Q: Which surface of the target does this antibody cover? The target is the FAD assembly factor SdhE from Gammaproteobacteria, a small protein that helps attach FAD to succinate dehydrogenase. The binder is an antibody Fv, one heavy and one light variable domain, with residues numbered sequentially along each chain. Target sequence: MDSIKRARLGWRCRRGMRELDVLLMRYMDRDYERADAAEQAAFETLLDFQDPEILDLLTGRLTAQDVRLQDVVERLLSND
Starting heavy and light chains: VH: EVQLVESGGGLVQPGGSLRLSCAASGFTISDSSIHWVRQAPGKGLEWVAAIRPDVTLKYYADSVKGRFTISADTSKNTAYLQMNSLRAEDTAVYYCSRSNRYSPFDVWGQGTLVTVSS VL: DIQMTQSPSSLSASVGDRVTITCRASQDIYDYLAWYQQKPGKAPKLLIYSATSLQSGVPSRFSGSRSGTDFTLTISSLQPEDFATYYCQQALSFPFTFGQGTKVEIK

A: The antibody covers a patch built from helices and the loops beside them. Target R12, R14 and R15 make one edge positive, while D48, D51, E53, D56 and D66 supply negative charge. Between them lie greasier spots: M17, F49, P52, L57, L62 and L69. The heavy chain reaches most of this through CDR-H2 and CDR-H3, and the light chain adds CDR-L1 and CDR-L3 around M17, D51 and P52. The structures and the effects discussed here all come from a prediction model's reading of the interface, and no experiment has confirmed any of them.

Q: Take light A91L first, in CDR-L3. What does the alanine do, and what happens when it changes?

A: Light A91 makes only slight contact with target P52. With leucine there, predicted binding is stronger, so this mutant becomes the parent. Light L91 still only grazes P52, so the direct contacts don't explain the gain. Elsewhere, heavy L57 now rests against target E53 and L62, and heavy Y59 hydrogen-bonds to D56, while heavy R101 loses its contacts with R12. Perhaps the larger hydrophobic side chain supports the loop better than alanine does.

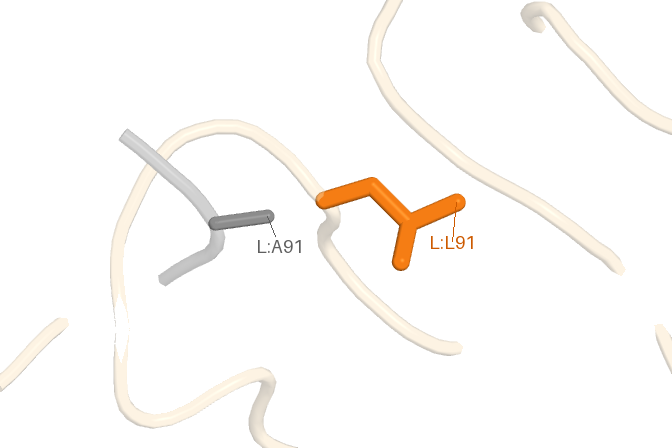
Close-up of light A91L, with the old side chain in gray and the new one in orange; no target residue, which would be blue, is close enough to be drawn. These views use one predicted model apiece and draw its polar contacts as dashes; the description keeps to bonds found in a majority of the models.

Q: With light L91 in the parent, what about heavy S33D in CDR-H1?

A: Heavy S33 is a small polar residue that hydrogen-bonds to target Q50, with E53 close by. The aspartate mutant is predicted to bind far more weakly, and the parent stays. The model settles on no reliable placement for it, so new contacts can't be described. A likely problem is a bulkier, negatively charged side chain arriving near the negative E53.

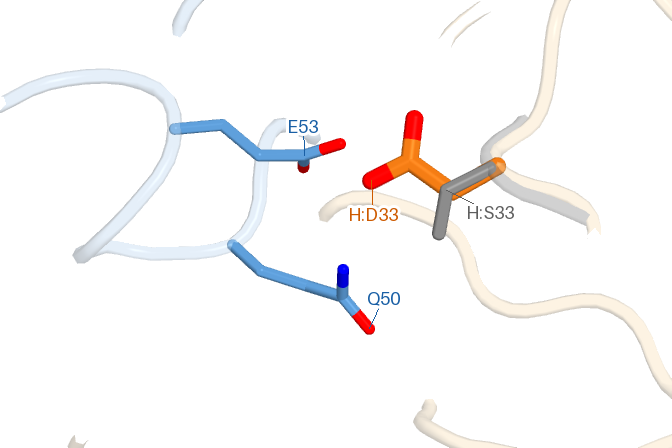
Close-up of heavy S33D laid onto the earlier design's pose, with target Q50 and E53.

Q: Next is heavy R52I in CDR-H2. What is at stake there?

A: Heavy R52 lies against target F49 and E53 and forms a salt bridge with E53. Replacing it with isoleucine makes predicted binding far weaker, so R52 remains in the parent. Again the mutant has no dependable predicted pose. Isoleucine is hydrophobic and uncharged, so it can't replace the salt bridge, which probably accounts for at least part of the loss.

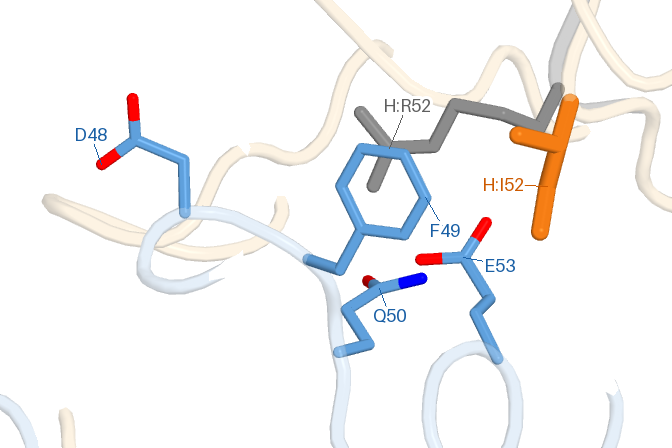
Close-up of heavy R52I laid onto the earlier design's pose, with target D48, F49, Q50 and E53.

Q: Back in CDR-L3, next door to position 91, how does light L92H fare?

A: Light L92 has only marginal contact with target M17 and P52. Predicted binding is stronger with histidine, and the mutant becomes the new parent. Yet light H92 touches the same two residues just as lightly. The one recorded gain is distant, with heavy V55 now meeting target L69. These contacts give no clear reason for the improvement.

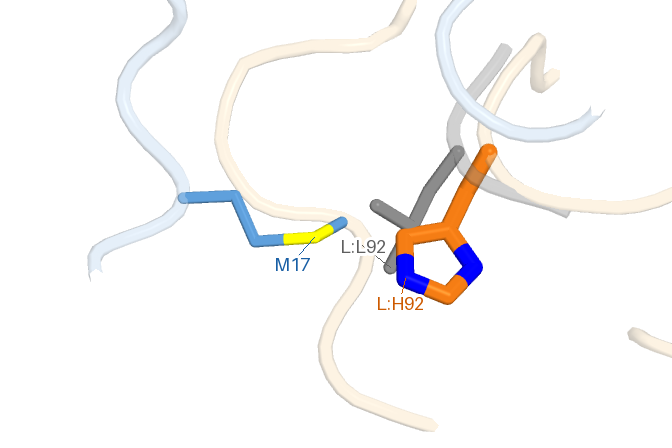
Close-up of light L92H, with target M17.

Q: The parent now carries light L91 and H92. What if position 91 loses its side chain altogether, as light L91G?

A: Light L91 still only skims target P52. Even so, predicted binding becomes far weaker, and the mutation is not kept. Glycine has the same faint contact with P52, but heavy N100 loses its contact with D48, and the backbone hydrogen bond between heavy R101 and D48 disappears. Losing a bulky hydrophobic side chain, and gaining glycine's flexibility, may unsettle the loop.

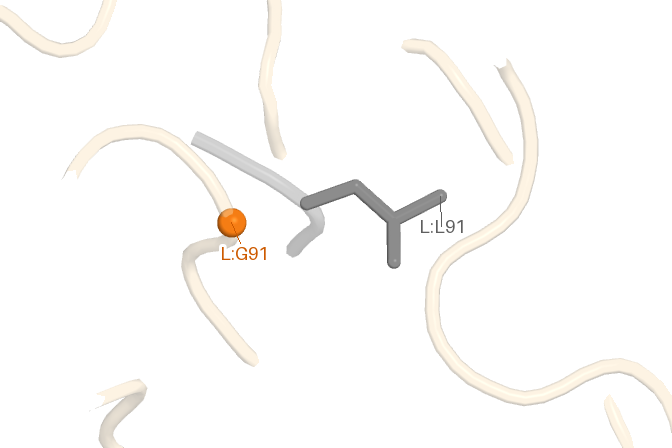
Close-up of light L91G; no target residue is close enough to be drawn.

Q: And light L91M, which swaps one large hydrophobic residue for another?

A: The starting point is the same leucine, lightly touching target P52. Predicted binding is about level with the parent, which stays as it is. Methionine keeps the slight P52 contact. Its similar size and hydrophobic character probably explain why so little changes.

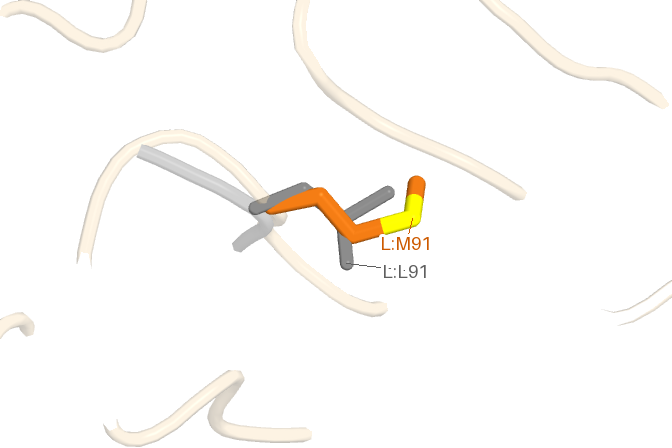
Close-up of light L91M; no target residue is close enough to be drawn.

Q: Now heavy L57T, in CDR-H2. What does that leucine touch?

A: Heavy L57 lies against target E53, L57 and L62. The threonine mutant is predicted to bind far more weakly, so the parent keeps its leucine. No trustworthy pose emerges for the mutant. Threonine is smaller and more polar, and so presumably a poorer partner for the target's two leucines.

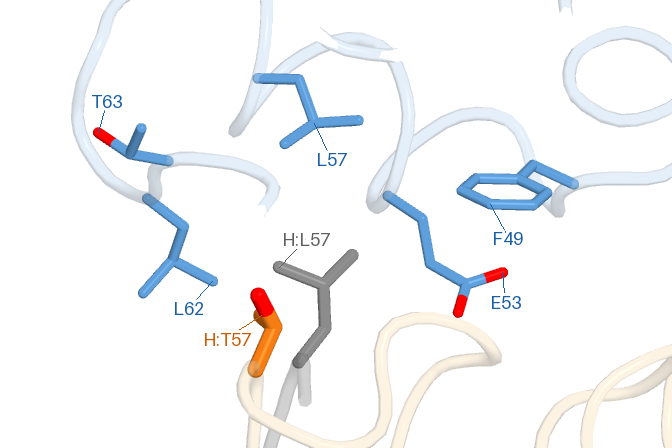
Close-up of heavy L57T laid onto the earlier design's pose, with target F49, E53, L57, L62 and T63.

Q: On the light chain, what about Y30K in CDR-L1?

A: Light Y30 sits against target M17. Putting lysine there leaves predicted binding essentially unchanged, and the parent is retained. Light K30 has no lasting contact with the target, so the tyrosine's contact with M17 seems to contribute little here.

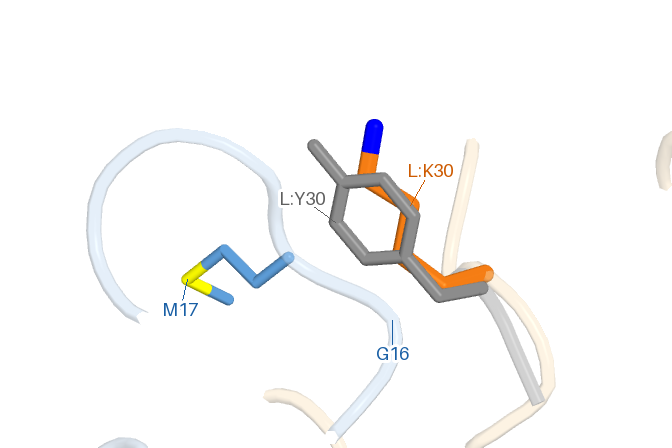
Close-up of light Y30K, with target G16 and M17.

Q: Two positions along the same loop is light Y32N. What are the tyrosine's contacts, and what follows?

A: Light Y32 touches target M17 and D51, and also hydrogen-bonds to D51. Predicted binding is stronger for the asparagine mutant, which becomes the parent. Light N32 gives up the contact with M17 but keeps the hydrogen bond to D51. Elsewhere, heavy R52 regains close contact with E53, and the backbone of heavy N100 hydrogen-bonds to Q50, though heavy S33 loses its own bond to Q50. A compact polar side chain may simply suit the spot beside D51 better than a large aromatic one.

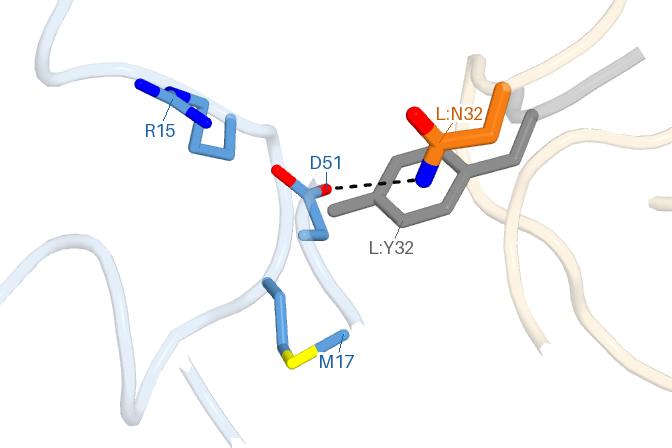
Close-up of light Y32N, with target R15, M17 and D51.

Q: So the parent has light N32, L91 and H92. What does heavy R101K do in CDR-H3?

A: Heavy R101 forms a salt bridge with target D51 and lies along R15, despite their like charges. Its backbone also bonds to the backbone of D48. The lysine mutant shows no real difference in predicted binding, so arginine stays in the parent. Heavy K101 keeps all of those interactions, which fits the flat result.

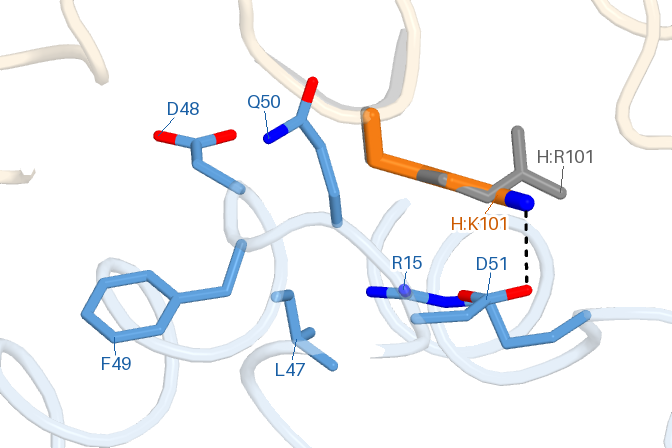
Close-up of heavy R101K, with target R15, L47, D48, F49, Q50 and D51.

Q: What about light T52S, in CDR-L2?

A: Light T52 has no steady contact with the target. Predicted binding holds level, and the parent is unchanged. Serine makes no steady contact either, and a small polar residue replacing another away from the interface would be expected to matter little.

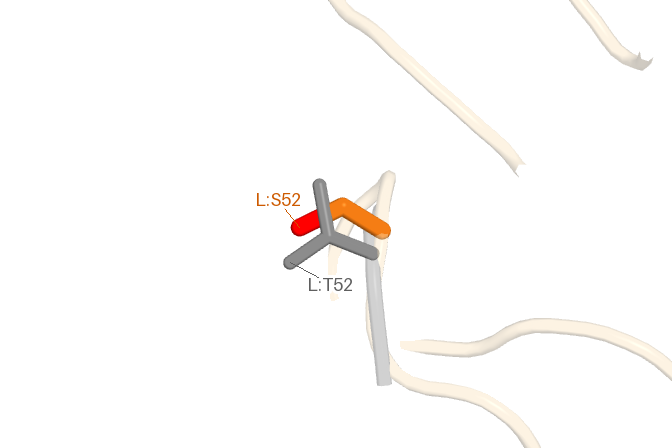
Close-up of light T52S; no target residue is close enough to be drawn.

Q: And light S93N, in CDR-L3?

A: Light S93 makes a glancing contact with target P52. The asparagine mutant comes out on a par with the parent in predicted binding, and it isn't adopted. Light N93 grazes P52 in the same way. Heavy R52 loses its close contact with E53, and heavy V55 its contact with L69, but neither loss moves the overall prediction noticeably.

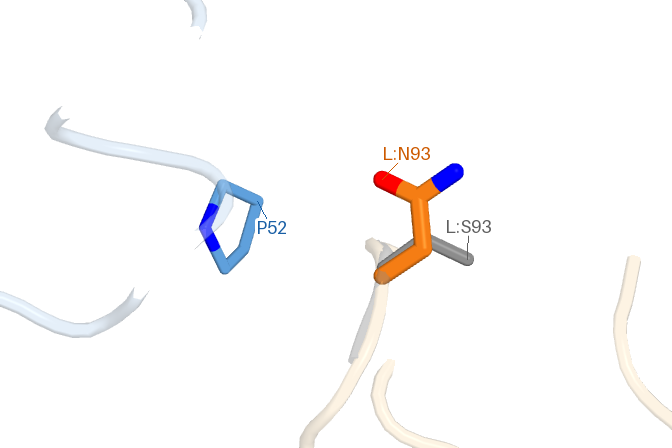
Close-up of light S93N, with target P52.

Q: Heavy N100K puts a longer, positive side chain in CDR-H3. How does that turn out?

A: Heavy N100 lies against target D48, and its backbone hydrogen-bonds to Q50. Predicted binding is weaker with lysine, so the parent keeps N100. The backbone bond to Q50 survives, but the contact with D48 is lost, despite lysine's opposite charge. Heavy Y102 also loses its contact with R15. The longer side chain may fit poorly at this position.

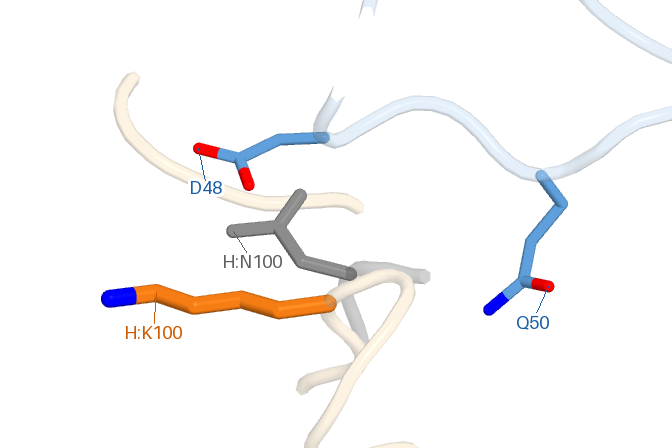
Close-up of heavy N100K, with target D48 and Q50.

Q: What does heavy Y59F, in CDR-H2, tell us?

A: Heavy Y59 rests against target E53 and L62 and hydrogen-bonds to D56. The phenylalanine mutant is predicted to be a weaker binder, and tyrosine remains in the parent. Heavy F59 keeps its contacts with E53 and L62 but not the bond to D56. Since the two residues differ only by a hydroxyl group, the lost hydrogen bond is the likeliest reason.

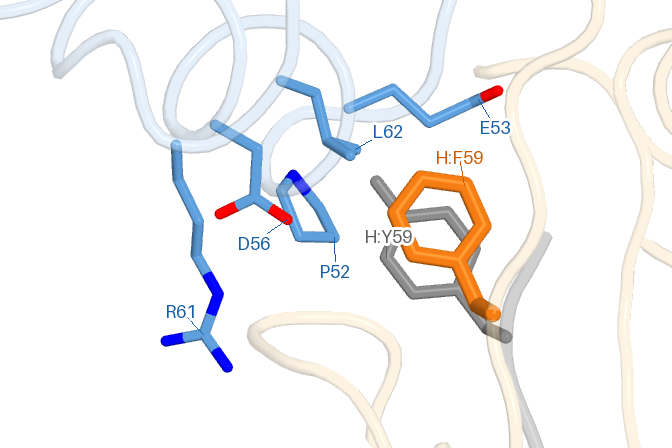
Close-up of heavy Y59F, with target P52, E53, D56, R61 and L62.

Q: Light H92L reverses an earlier mutation, but now beside light N32. Does histidine still matter?

A: Light H92 has slight contact with target M17 and P52. Going back to leucine makes no clear difference to predicted binding, and the parent keeps histidine. Light L92 makes the same slight contacts. The earlier benefit of histidine is therefore not reproduced in this background, and the contacts don't say why.

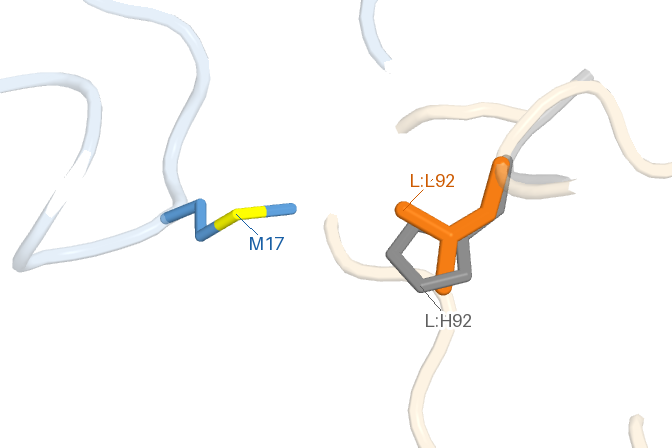
Close-up of light H92L, with target M17.

Q: Heavy R101Q removes the positive charge at position 101. What changes?

A: As before, heavy R101 bridges to target D51, lies along R15, and bonds to D48 through its backbone. Predicted binding stays about where it was, so the parent stands. Heavy Q101 still meets R15, adds contact with Q50, keeps the backbone bond to D48, and hydrogen-bonds to the backbone of D51. These remaining polar contacts may make up for the missing salt bridge.

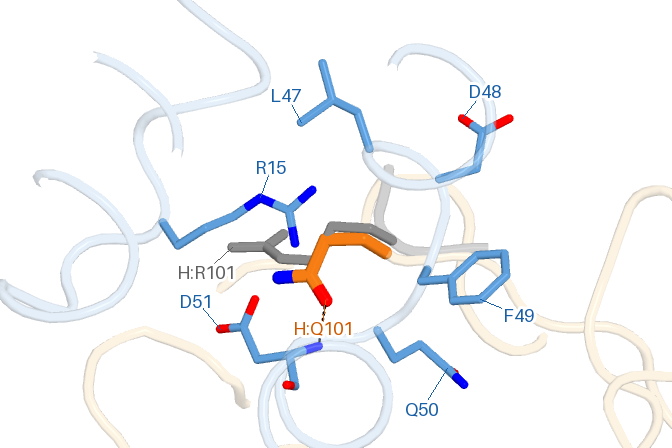
Close-up of heavy R101Q, with target R15, L47, D48, F49, Q50 and D51.

Q: And heavy S33N, which is bulkier than serine but uncharged?

A: In this parent, heavy S33 only lightly meets target E53. The asparagine mutant has weaker predicted binding, and serine stays. Heavy N33 does gain a hydrogen bond to E53, and heavy H35 gains one to Q50, but heavy Y59 loses its contact with E53. The larger side chain may crowd this spot, so that the new bonds don't pay for the disturbance.

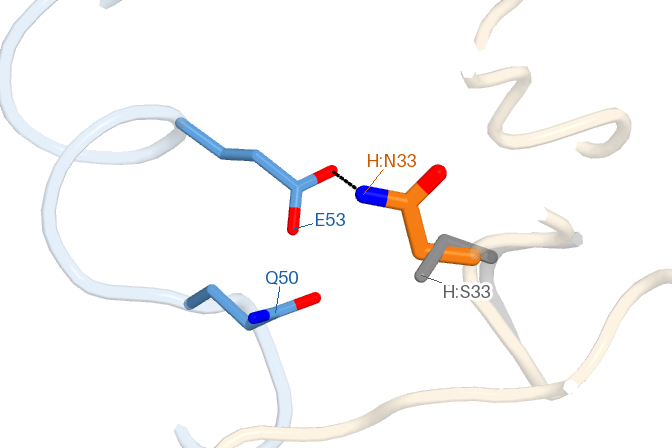
Close-up of heavy S33N, with target Q50 and E53.

Q: Where does that leave the design?

A: The overall best is the last parent, which carries light Y32N + A91L + L92H. Its predicted binding is far stronger than that of the starting design, and its predicted interface is a confident one. Final heavy and light chains: VH: EVQLVESGGGLVQPGGSLRLSCAASGFTISDSSIHWVRQAPGKGLEWVAAIRPDVTLKYYADSVKGRFTISADTSKNTAYLQMNSLRAEDTAVYYCSRSNRYSPFDVWGQGTLVTVSS VL: DIQMTQSPSSLSASVGDRVTITCRASQDIYDNLAWYQQKPGKAPKLLIYSATSLQSGVPSRFSGSRSGTDFTLTISSLQPEDFATYYCQQLHSFPFTFGQGTKVEIK

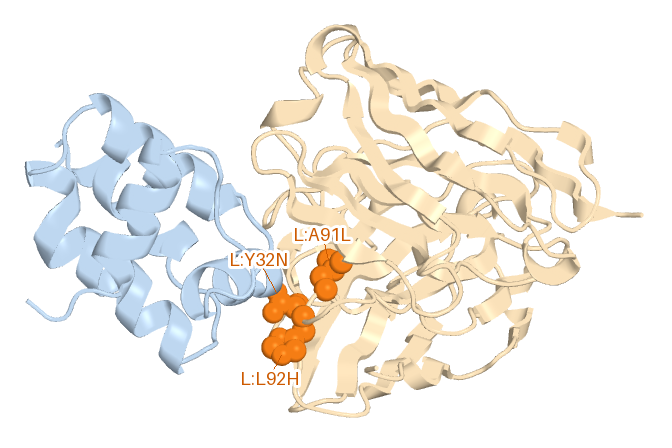
The whole final complex, with the target in pale blue, the binder in pale orange, and the side chains that differ from the start as orange spheres.

Q: What does this target want from a binder, then?

A: The predictions favor a heavy chain that carries most of the interface. At heavy 52 they favor arginine, paired with target E53, over isoleucine. At heavy 57 they favor a hydrophobic leucine near L62 over threonine. At heavy 59 they favor a tyrosine, whose ring meets E53 and L62 and whose hydroxyl group allows the bond to D56. Heavy 33 should stay small: asparagine costs some predicted binding, and negatively charged aspartate costs far more. Heavy 100 does better with asparagine than with lysine. Heavy 101 is more forgiving, since arginine, lysine and glutamine all keep contact with R15 and D51.

On the light chain, position 91 favors a large hydrophobic residue, leucine or methionine, even though it hardly meets the target; glycine is the one to avoid. Position 32 favors asparagine beside D51. Position 30 tolerates lysine as well as tyrosine, and histidine at 92 is a doubtful gain, because its benefit depends on the background. Heavy Y102 near R12 and R15, and light F94 and F96 around P52, also make contacts in the final model, but no mutation tests them, so their importance remains open.